Reshaping a minibinder against a Mesorhizobium DUF59 protein

The binder covered a largely nonpolar patch of helices and loops, bordered by charged side chains, on a DUF59 domain-containing protein from an unclassified Mesorhizobium. All structures and binding effects here were computed, not measured.

Target sequence: MQESELRDLIARTLEGILDPCSMAAGAPAGLVSMGLVGPVDVTPALGSNKADVRVTLFVTEPGCMVSALFQITAKEKLEKIEEIASADVRVDHGHLWDPSQMTKEYRERLGKYRSCQTRHMQKANA

Starting binder, 64 residues: GMSFEELRRELRSRRFLERGYRRHSRAARRWGIGLPKEVFIESLRELIEEFLRIMRRRLEAAAN

Co-folded model of the target and the binder:
Amino acid sequence: MQESELRDLIARTLEGILDPCSMAAGAPAGLVSMGLVGPVDVTPALGSNKADVRVTLFVTEPGCMVSALFQITAKEKLEKIEEIASADVRVDHGHLWDPSQMTKEYRERLGKYRSCQTRHMQKANA
Amino acid sequence: GMSFEELRRELRSRRFLERGYRRHSRAARRWGIGLPKEVFIESLRELIEEFLRIMRRRLEAAAN
């Protein structure tokens, strides 16, 4: 497998880990769409045709316990990929996340959800 | 320490789930997003169950 293909598979795998805030907002998103995936380092594993992968994850709120759930789940899912010898998933609590770091596609979906949600709440208050 | 079963009970408790909700709801409100409480809690519960399955598997593997 080419490195670019492996990187795509890593991204798709991480996108399968759904963020509870996005699910509650009605616009489901995984870690990639939320902008919670930082650097991904892919290096050849010593003595193997596989790769060692290092993934940095971000958090939307410093000290968030959900990040530990993402870290462990991401490691497990990545290590099931045949081409990956090991996955080292770490969380960078020092990264300052904001909504502009979400993907453009997801921000557009979230914008539609927020408009609908605002109209619903205004209607309920009337 | 805390046994796996004690950890499992703690993470599945309504108190823990509601603490998580309050923290994320406050953050989301900063950006103008309302989070329906029960939808958030169910989604968090699913993530916790996956985490617990992984932890149980790893602990059982380490015991062998």
């Amino acid at each position: 497998m080419q490195e670019s293909e492996l990187r795509d598979l890593i991204a798709r795998t991480l996108e399968g880990i759904l963020d509870p805030c996005s699910m509650a907002a009605g616009a489901p998103a995984g870690l990639v769409s939320m902008g919670l995936v930082g650097p991904v380092d892919v290096t050849p594993a010593l003595g193997s045709n596989k790769a060692d992968v290092r993934v940095t994850l971000f958090v939307t709120e410093p000290g968030c316990m959900v990040s530990a759930l993402f870290q462990i789940t991401a490691k497990e899912k990545l290590e099931k990929i045949e081409e990956i010898a090991s996955a080292d998933v770490r969380v960078d609590h020092g990264h300052l996340w904001d909504p502009s770091q979400m993907t453009k596609e997801y921000r557009e979906r979230l914008g539609k959800y927020r408009s609908c949600q605002t109209r619903h709440m205004q209607k309920a208050n009337a | 320490g805390m046994s796996f079963e004690e950890l499992r009970r703690e993470l599945r408790s309504r108190r823990f789930l509601e603490r998580g909700y309050r923290r994320h709801s406050r953050a989301a409100r900063r950006w103008g997003i309302g989070l329906p409480k029960e939808v958030f809690i169910e989604s968090l519960r699913e993530l916790i169950e996956e985490f617990l399955r992984i932890m149980r598997r790893r602990l059982e593997a380490a015991a062998n």

The binder's second helix lay near target E61 to V66, the following loop passed target A24, and the third helix ran from target P20 across L69 and I72 to E76. Each design made replacements in the binder and was compared with the template, meaning the best sequence so far.

There was reason to expect that A27L, in the second helix, made binding weaker. Alanine had just grazed target E61, whereas leucine rested against target T60, and binder W31 gained contacts too. Those additions did not explain the loss, though the site may have had little room for bulk.

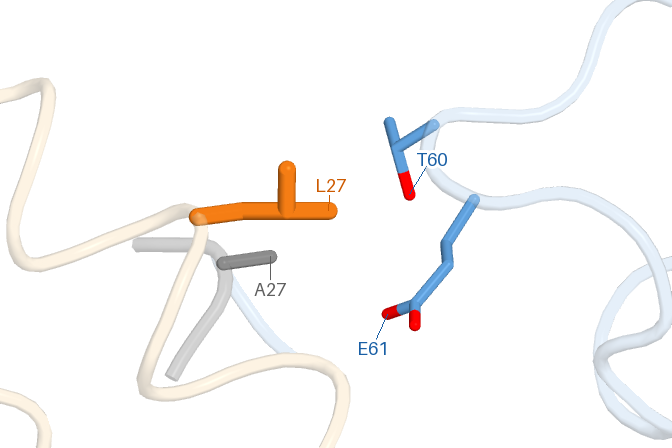
A27L beside target T60 and E61, with the old side chain gray, the new one orange and target residues blue. Dashes in these pictures mark polar contacts in a single prediction; the discussion ignores those that don't recur across predictions.

The model output for H24Y with G34H was impaired binding. In the second helix, tyrosine kept the histidine's contacts with target C21 and V66 and added C64. The new loop histidine found no steady partner, and binder R58 left target K75. Neither replacement could be blamed alone.

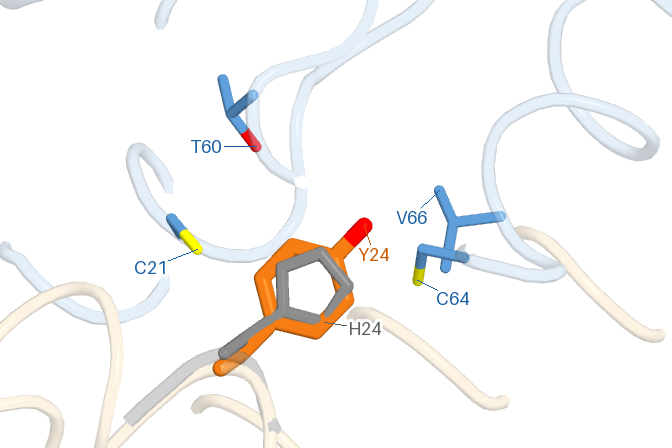
H24Y with target C21, T60, C64 and V66.

Once A27S was introduced, the predicted interaction persisted about unaltered. Serine hydrogen-bonded to target E61, and the backbone of binder G32 bonded to target R114. Position 27 thus seemed to tolerate a small polar group better than leucine, and the starting sequence remained the template.

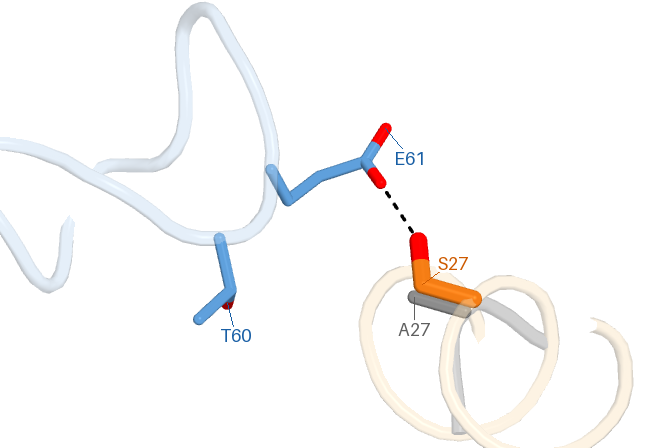
A27S near target T60 and E61.

For S43V, in the third helix, computed binding was steady. Valine touched target P20 and M23, as serine had, and reached A24. Binder R30 and W31 gained contacts while binder L47 lost target F70, so gains and losses may have canceled.

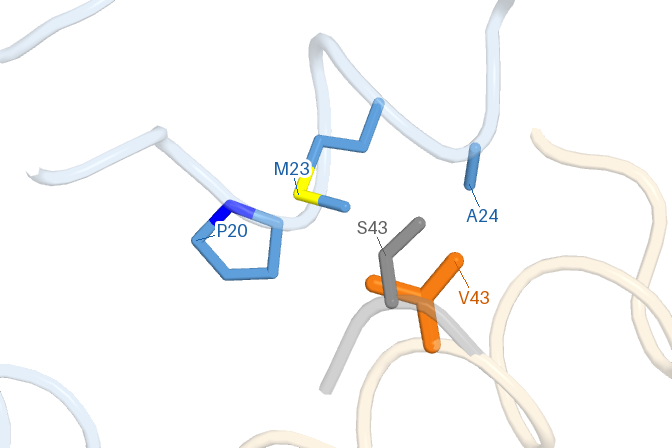
S43V against target P20, M23 and A24.

In this model, G34E with S43A appeared to leave the binder better at binding the target. Alanine retained the contacts with target P20 and M23, and plausibly suited them because it favors a helix and buries no hydroxyl. The loop glutamate had no steady partner, where glycine had brushed target Q117. The bond from binder G32 to target R114 appeared again, although it had brought no gain with A27S. The credit could not be divided, and both replacements entered the template.

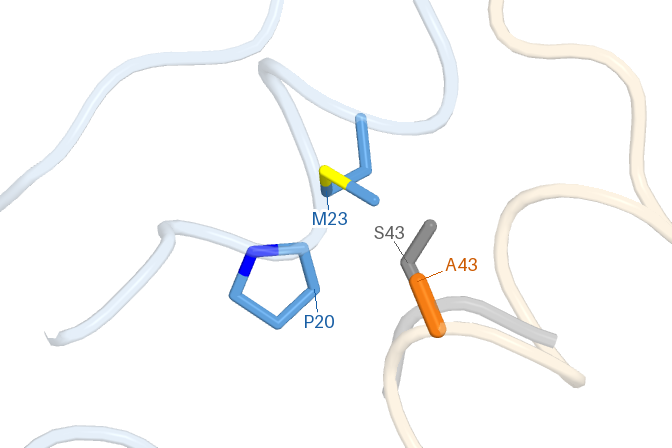
S43A beside target P20 and M23.

There was reason to expect that G32R with F51L weakened binding. The loop arginine kept the backbone bond to target R114 but put two positive charges close together. In the third helix, leucine still met target L69 and I72, though binder I54 lost I72. Repulsion, a smaller nonpolar side chain, or both could have been responsible.

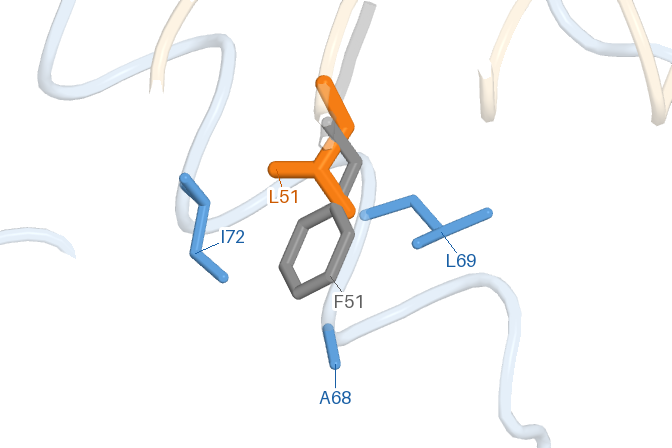
F51L with target A68, L69 and I72.

Modelling I48W, also in the third helix, gave impaired binding. Isoleucine had only skimmed target L69, while tryptophan pressed against M65, V66 and L69. Meanwhile binder H24, P36 and A43 lost their contacts with target V66, A24 and P20, respectively. The large ring seemed to gain its local fit by unseating other parts of the binder.

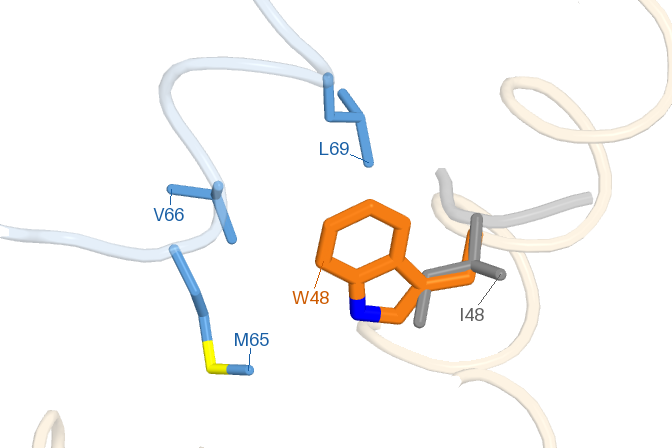
I48W against target M65, V66 and L69.

Once F16W and L47F were introduced, the predicted interaction weakened. Both larger side chains kept the old partners: target M65 for position 16 in the second helix, and target P20, L69 and F70 for position 47 in the third. Binder I48 and M55 gained contacts, but binder P36 lost target A24 and binder I54 lost target I72. Added bulk at either site may have shifted the fit.

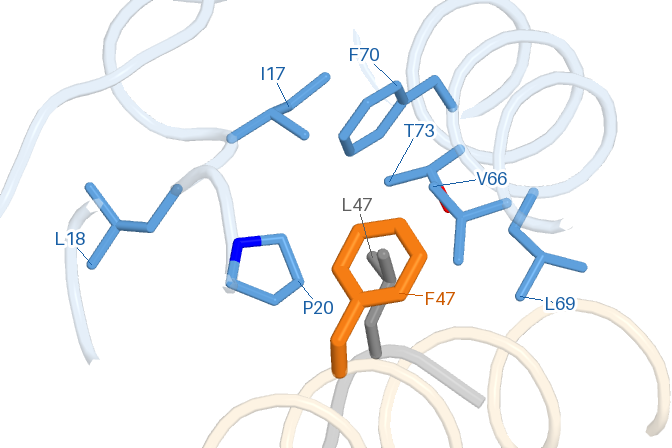
L47F among target I17, L18, P20, V66, L69, F70 and T73.

For R23K, in the second helix, predicted binding held steady. Lysine preserved the arginine's hydrogen bond to the backbone of target P62 and lay against E61. Either long, positive donor apparently suited this acidic loop, and the template kept arginine.

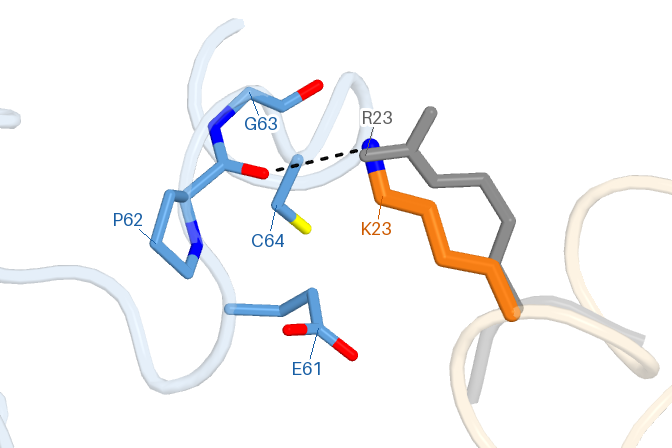
R23K beside target E61, P62, G63 and C64.

In this model, G20V appeared to make the binder better at binding. Glycine had made no steady contact, and valine only brushed target V66, which explained little. Removing a flexible glycine from the second helix may have steadied it, with a small nonpolar contact as a bonus. V20 joined the template.

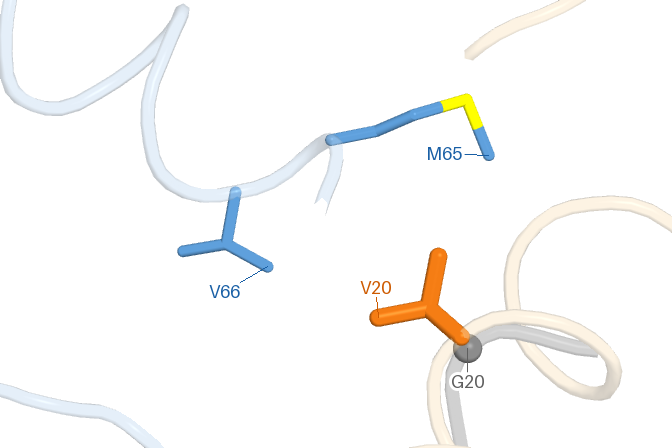
G20V near target M65 and V66.

There was reason to expect that P36E, in the loop, made binding stronger. Proline had rested on target A24, whereas the glutamate formed a backbone-to-backbone hydrogen bond with it. Proline has no amide hydrogen to donate, so freeing the backbone was a plausible cause. Binder V39 also reached target M23, and binder I48 settled on target L69. E36 was carried forward.

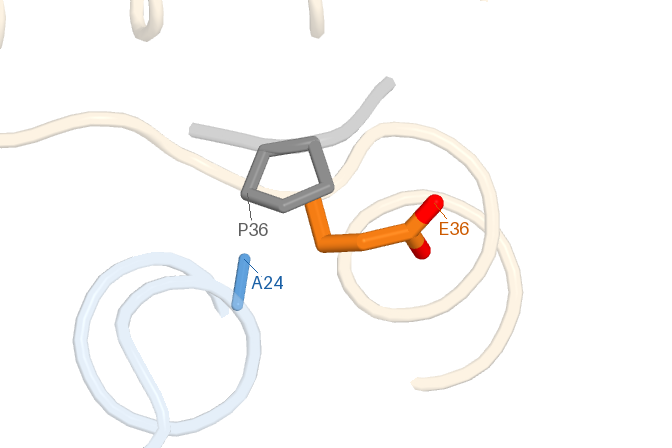
P36E next to target A24.

The model output for R23Y with I54F was impaired binding. Tyrosine kept the bond to the backbone of target P62, but gave up the salt bridge that arginine formed with target E61 in this template. In the third helix, phenylalanine traded target I72 for T73 while still touching E76. Either loss could have mattered, and a new salt bridge from binder E50 to target K77 evidently did not compensate.

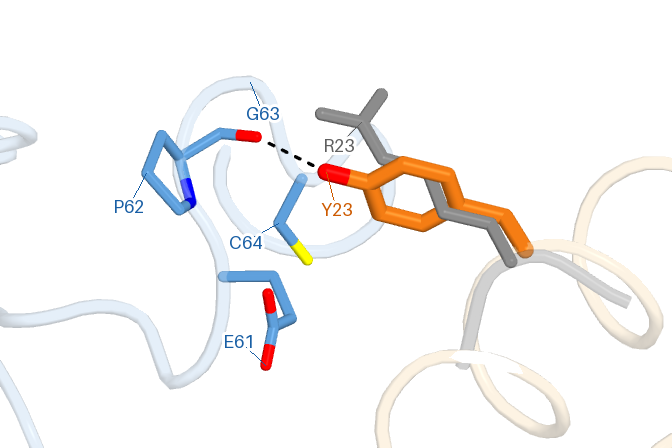
R23Y with target E61, P62, G63 and C64.

Once E36K was introduced, the modelled interaction stayed about the same. The backbone bond to target A24 survived the charge reversal, although binder I48 lost target L69. This supported the idea that the earlier gain came from the backbone more than from glutamate's charge. The template kept E36.

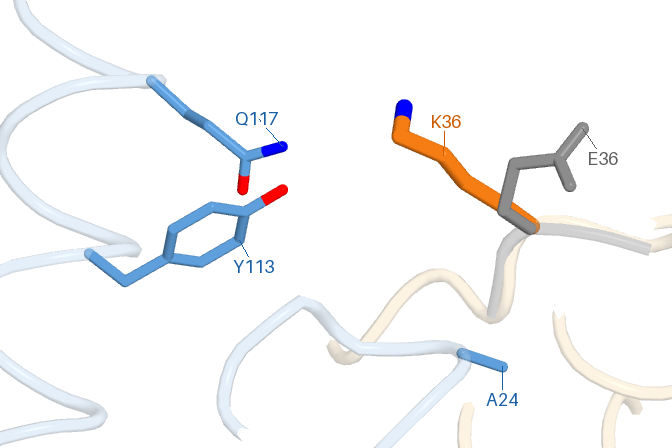
E36K near target A24, Y113 and Q117.

For I48Y with R57A, predicted binding was lower. Tyrosine stayed on target L69 and hydrogen-bonded to the backbone of M65, but binder H24 lost target C64 and binder L47 lost target F70. Alanine, near the end of the third helix, removed a salt bridge to target E76. The disruption resembled that from I48W, though the missing charge could also have contributed.

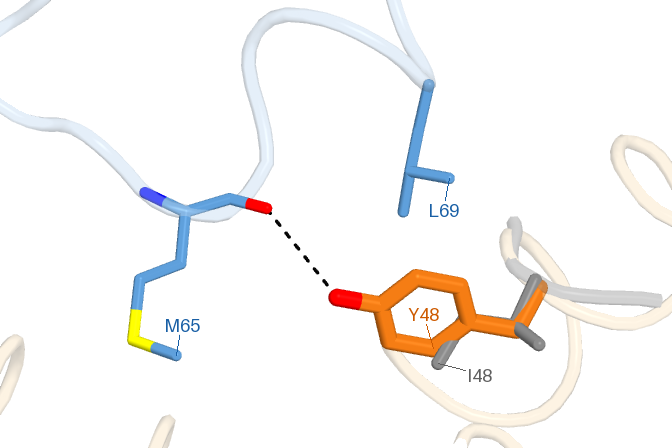
I48Y beside target M65 and L69.

In this model, R57K left the binder no better or worse at binding. Lysine maintained the salt bridge to target E76, suggesting that either positive side chain would serve.

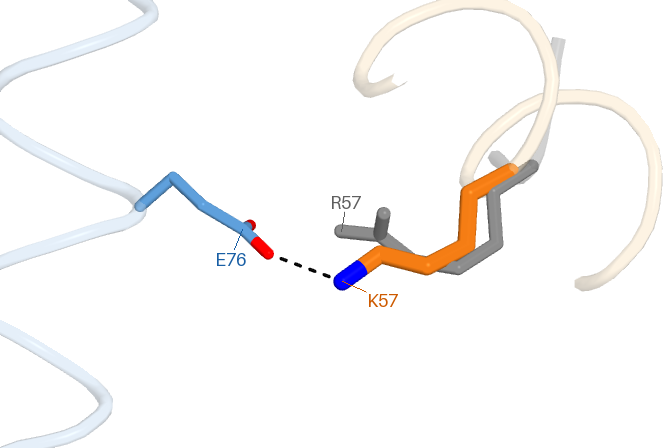
R57K facing target E76.

There was reason to expect that S25A with R58E made binding neither stronger nor weaker. Position 25, in the second helix, had no steady target contact before or after. Glutamate at 58, in the third helix, lost the arginine's salt bridge to target E76, at no apparent net cost.

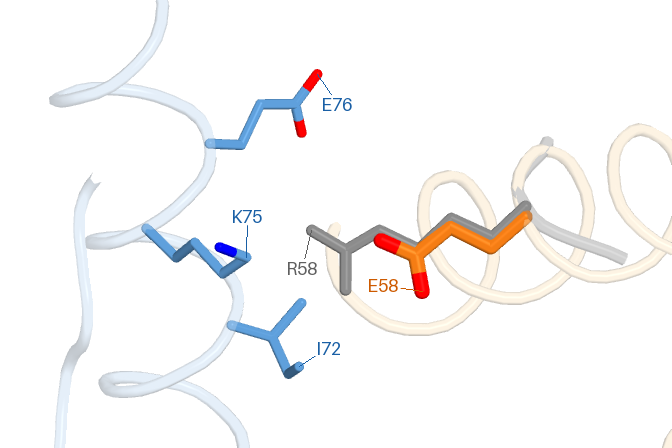
R58E near target I72, K75 and E76.

The model output for R58S was essentially unaltered binding. Serine also gave up the bridge to target E76, this time with no second replacement to mask a loss. R58 therefore looked dispensable, perhaps because binder R57 already paired with that glutamate.

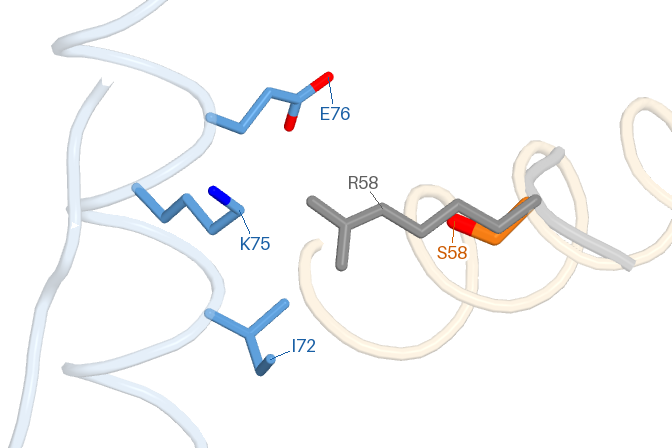
R58S near target I72, K75 and E76.

The best design overall was the template carrying G20V, G34E, P36E and S43A. It was predicted to bind far better than the starting sequence, with a confidently modelled interface.

Final binder: GMSFEELRRELRSRRFLERVYRRHSRAARRWGIELEKEVFIEALRELIEEFLRIMRRRLEAAAN

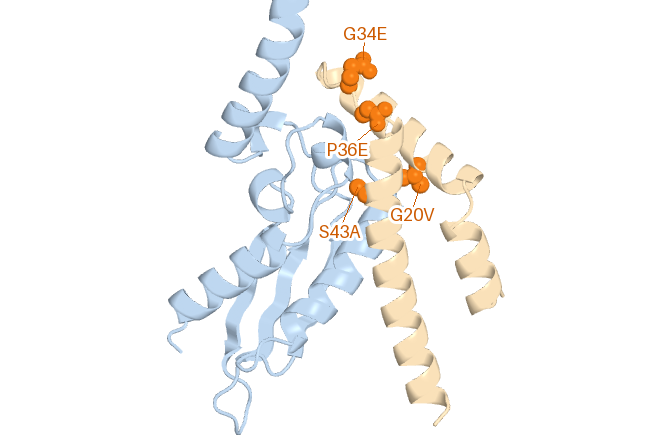
The final complex, with the target pale blue, the binder pale orange and side chains that differ from the start as orange spheres.

The predictions favored a closely fitting nonpolar face. Binder L35, V39, F40 and a small A43 covered the target patch from P20 to A25, while binder L47, I48, F51 and I54 covered the region around target L69, F70 and I72. Binder F16 met target M65, binder H24 met target C21 and C64, and binder W31 lay on target W97 to P99. Valine was preferred to glycine at binder position 20, and position 36 did best with a backbone able to bond to target A24, whether the side chain was acidic or basic.

At the edges, the predictions supported arginine or lysine at binder positions 23 and 57, facing target E61 and E76, and left position 58 fairly free. They argued against leucine at 27 and tryptophan at 48. Aromatic replacements at 16, 23, 24, 47 and 54, tyrosine at 48, leucine at 51 and arginine at 32 beside target R114 were also suspect, but were tested only in pairs. Extra contacts alone were a poor guide, and the modelled gains came from modest changes that preserved the existing fit.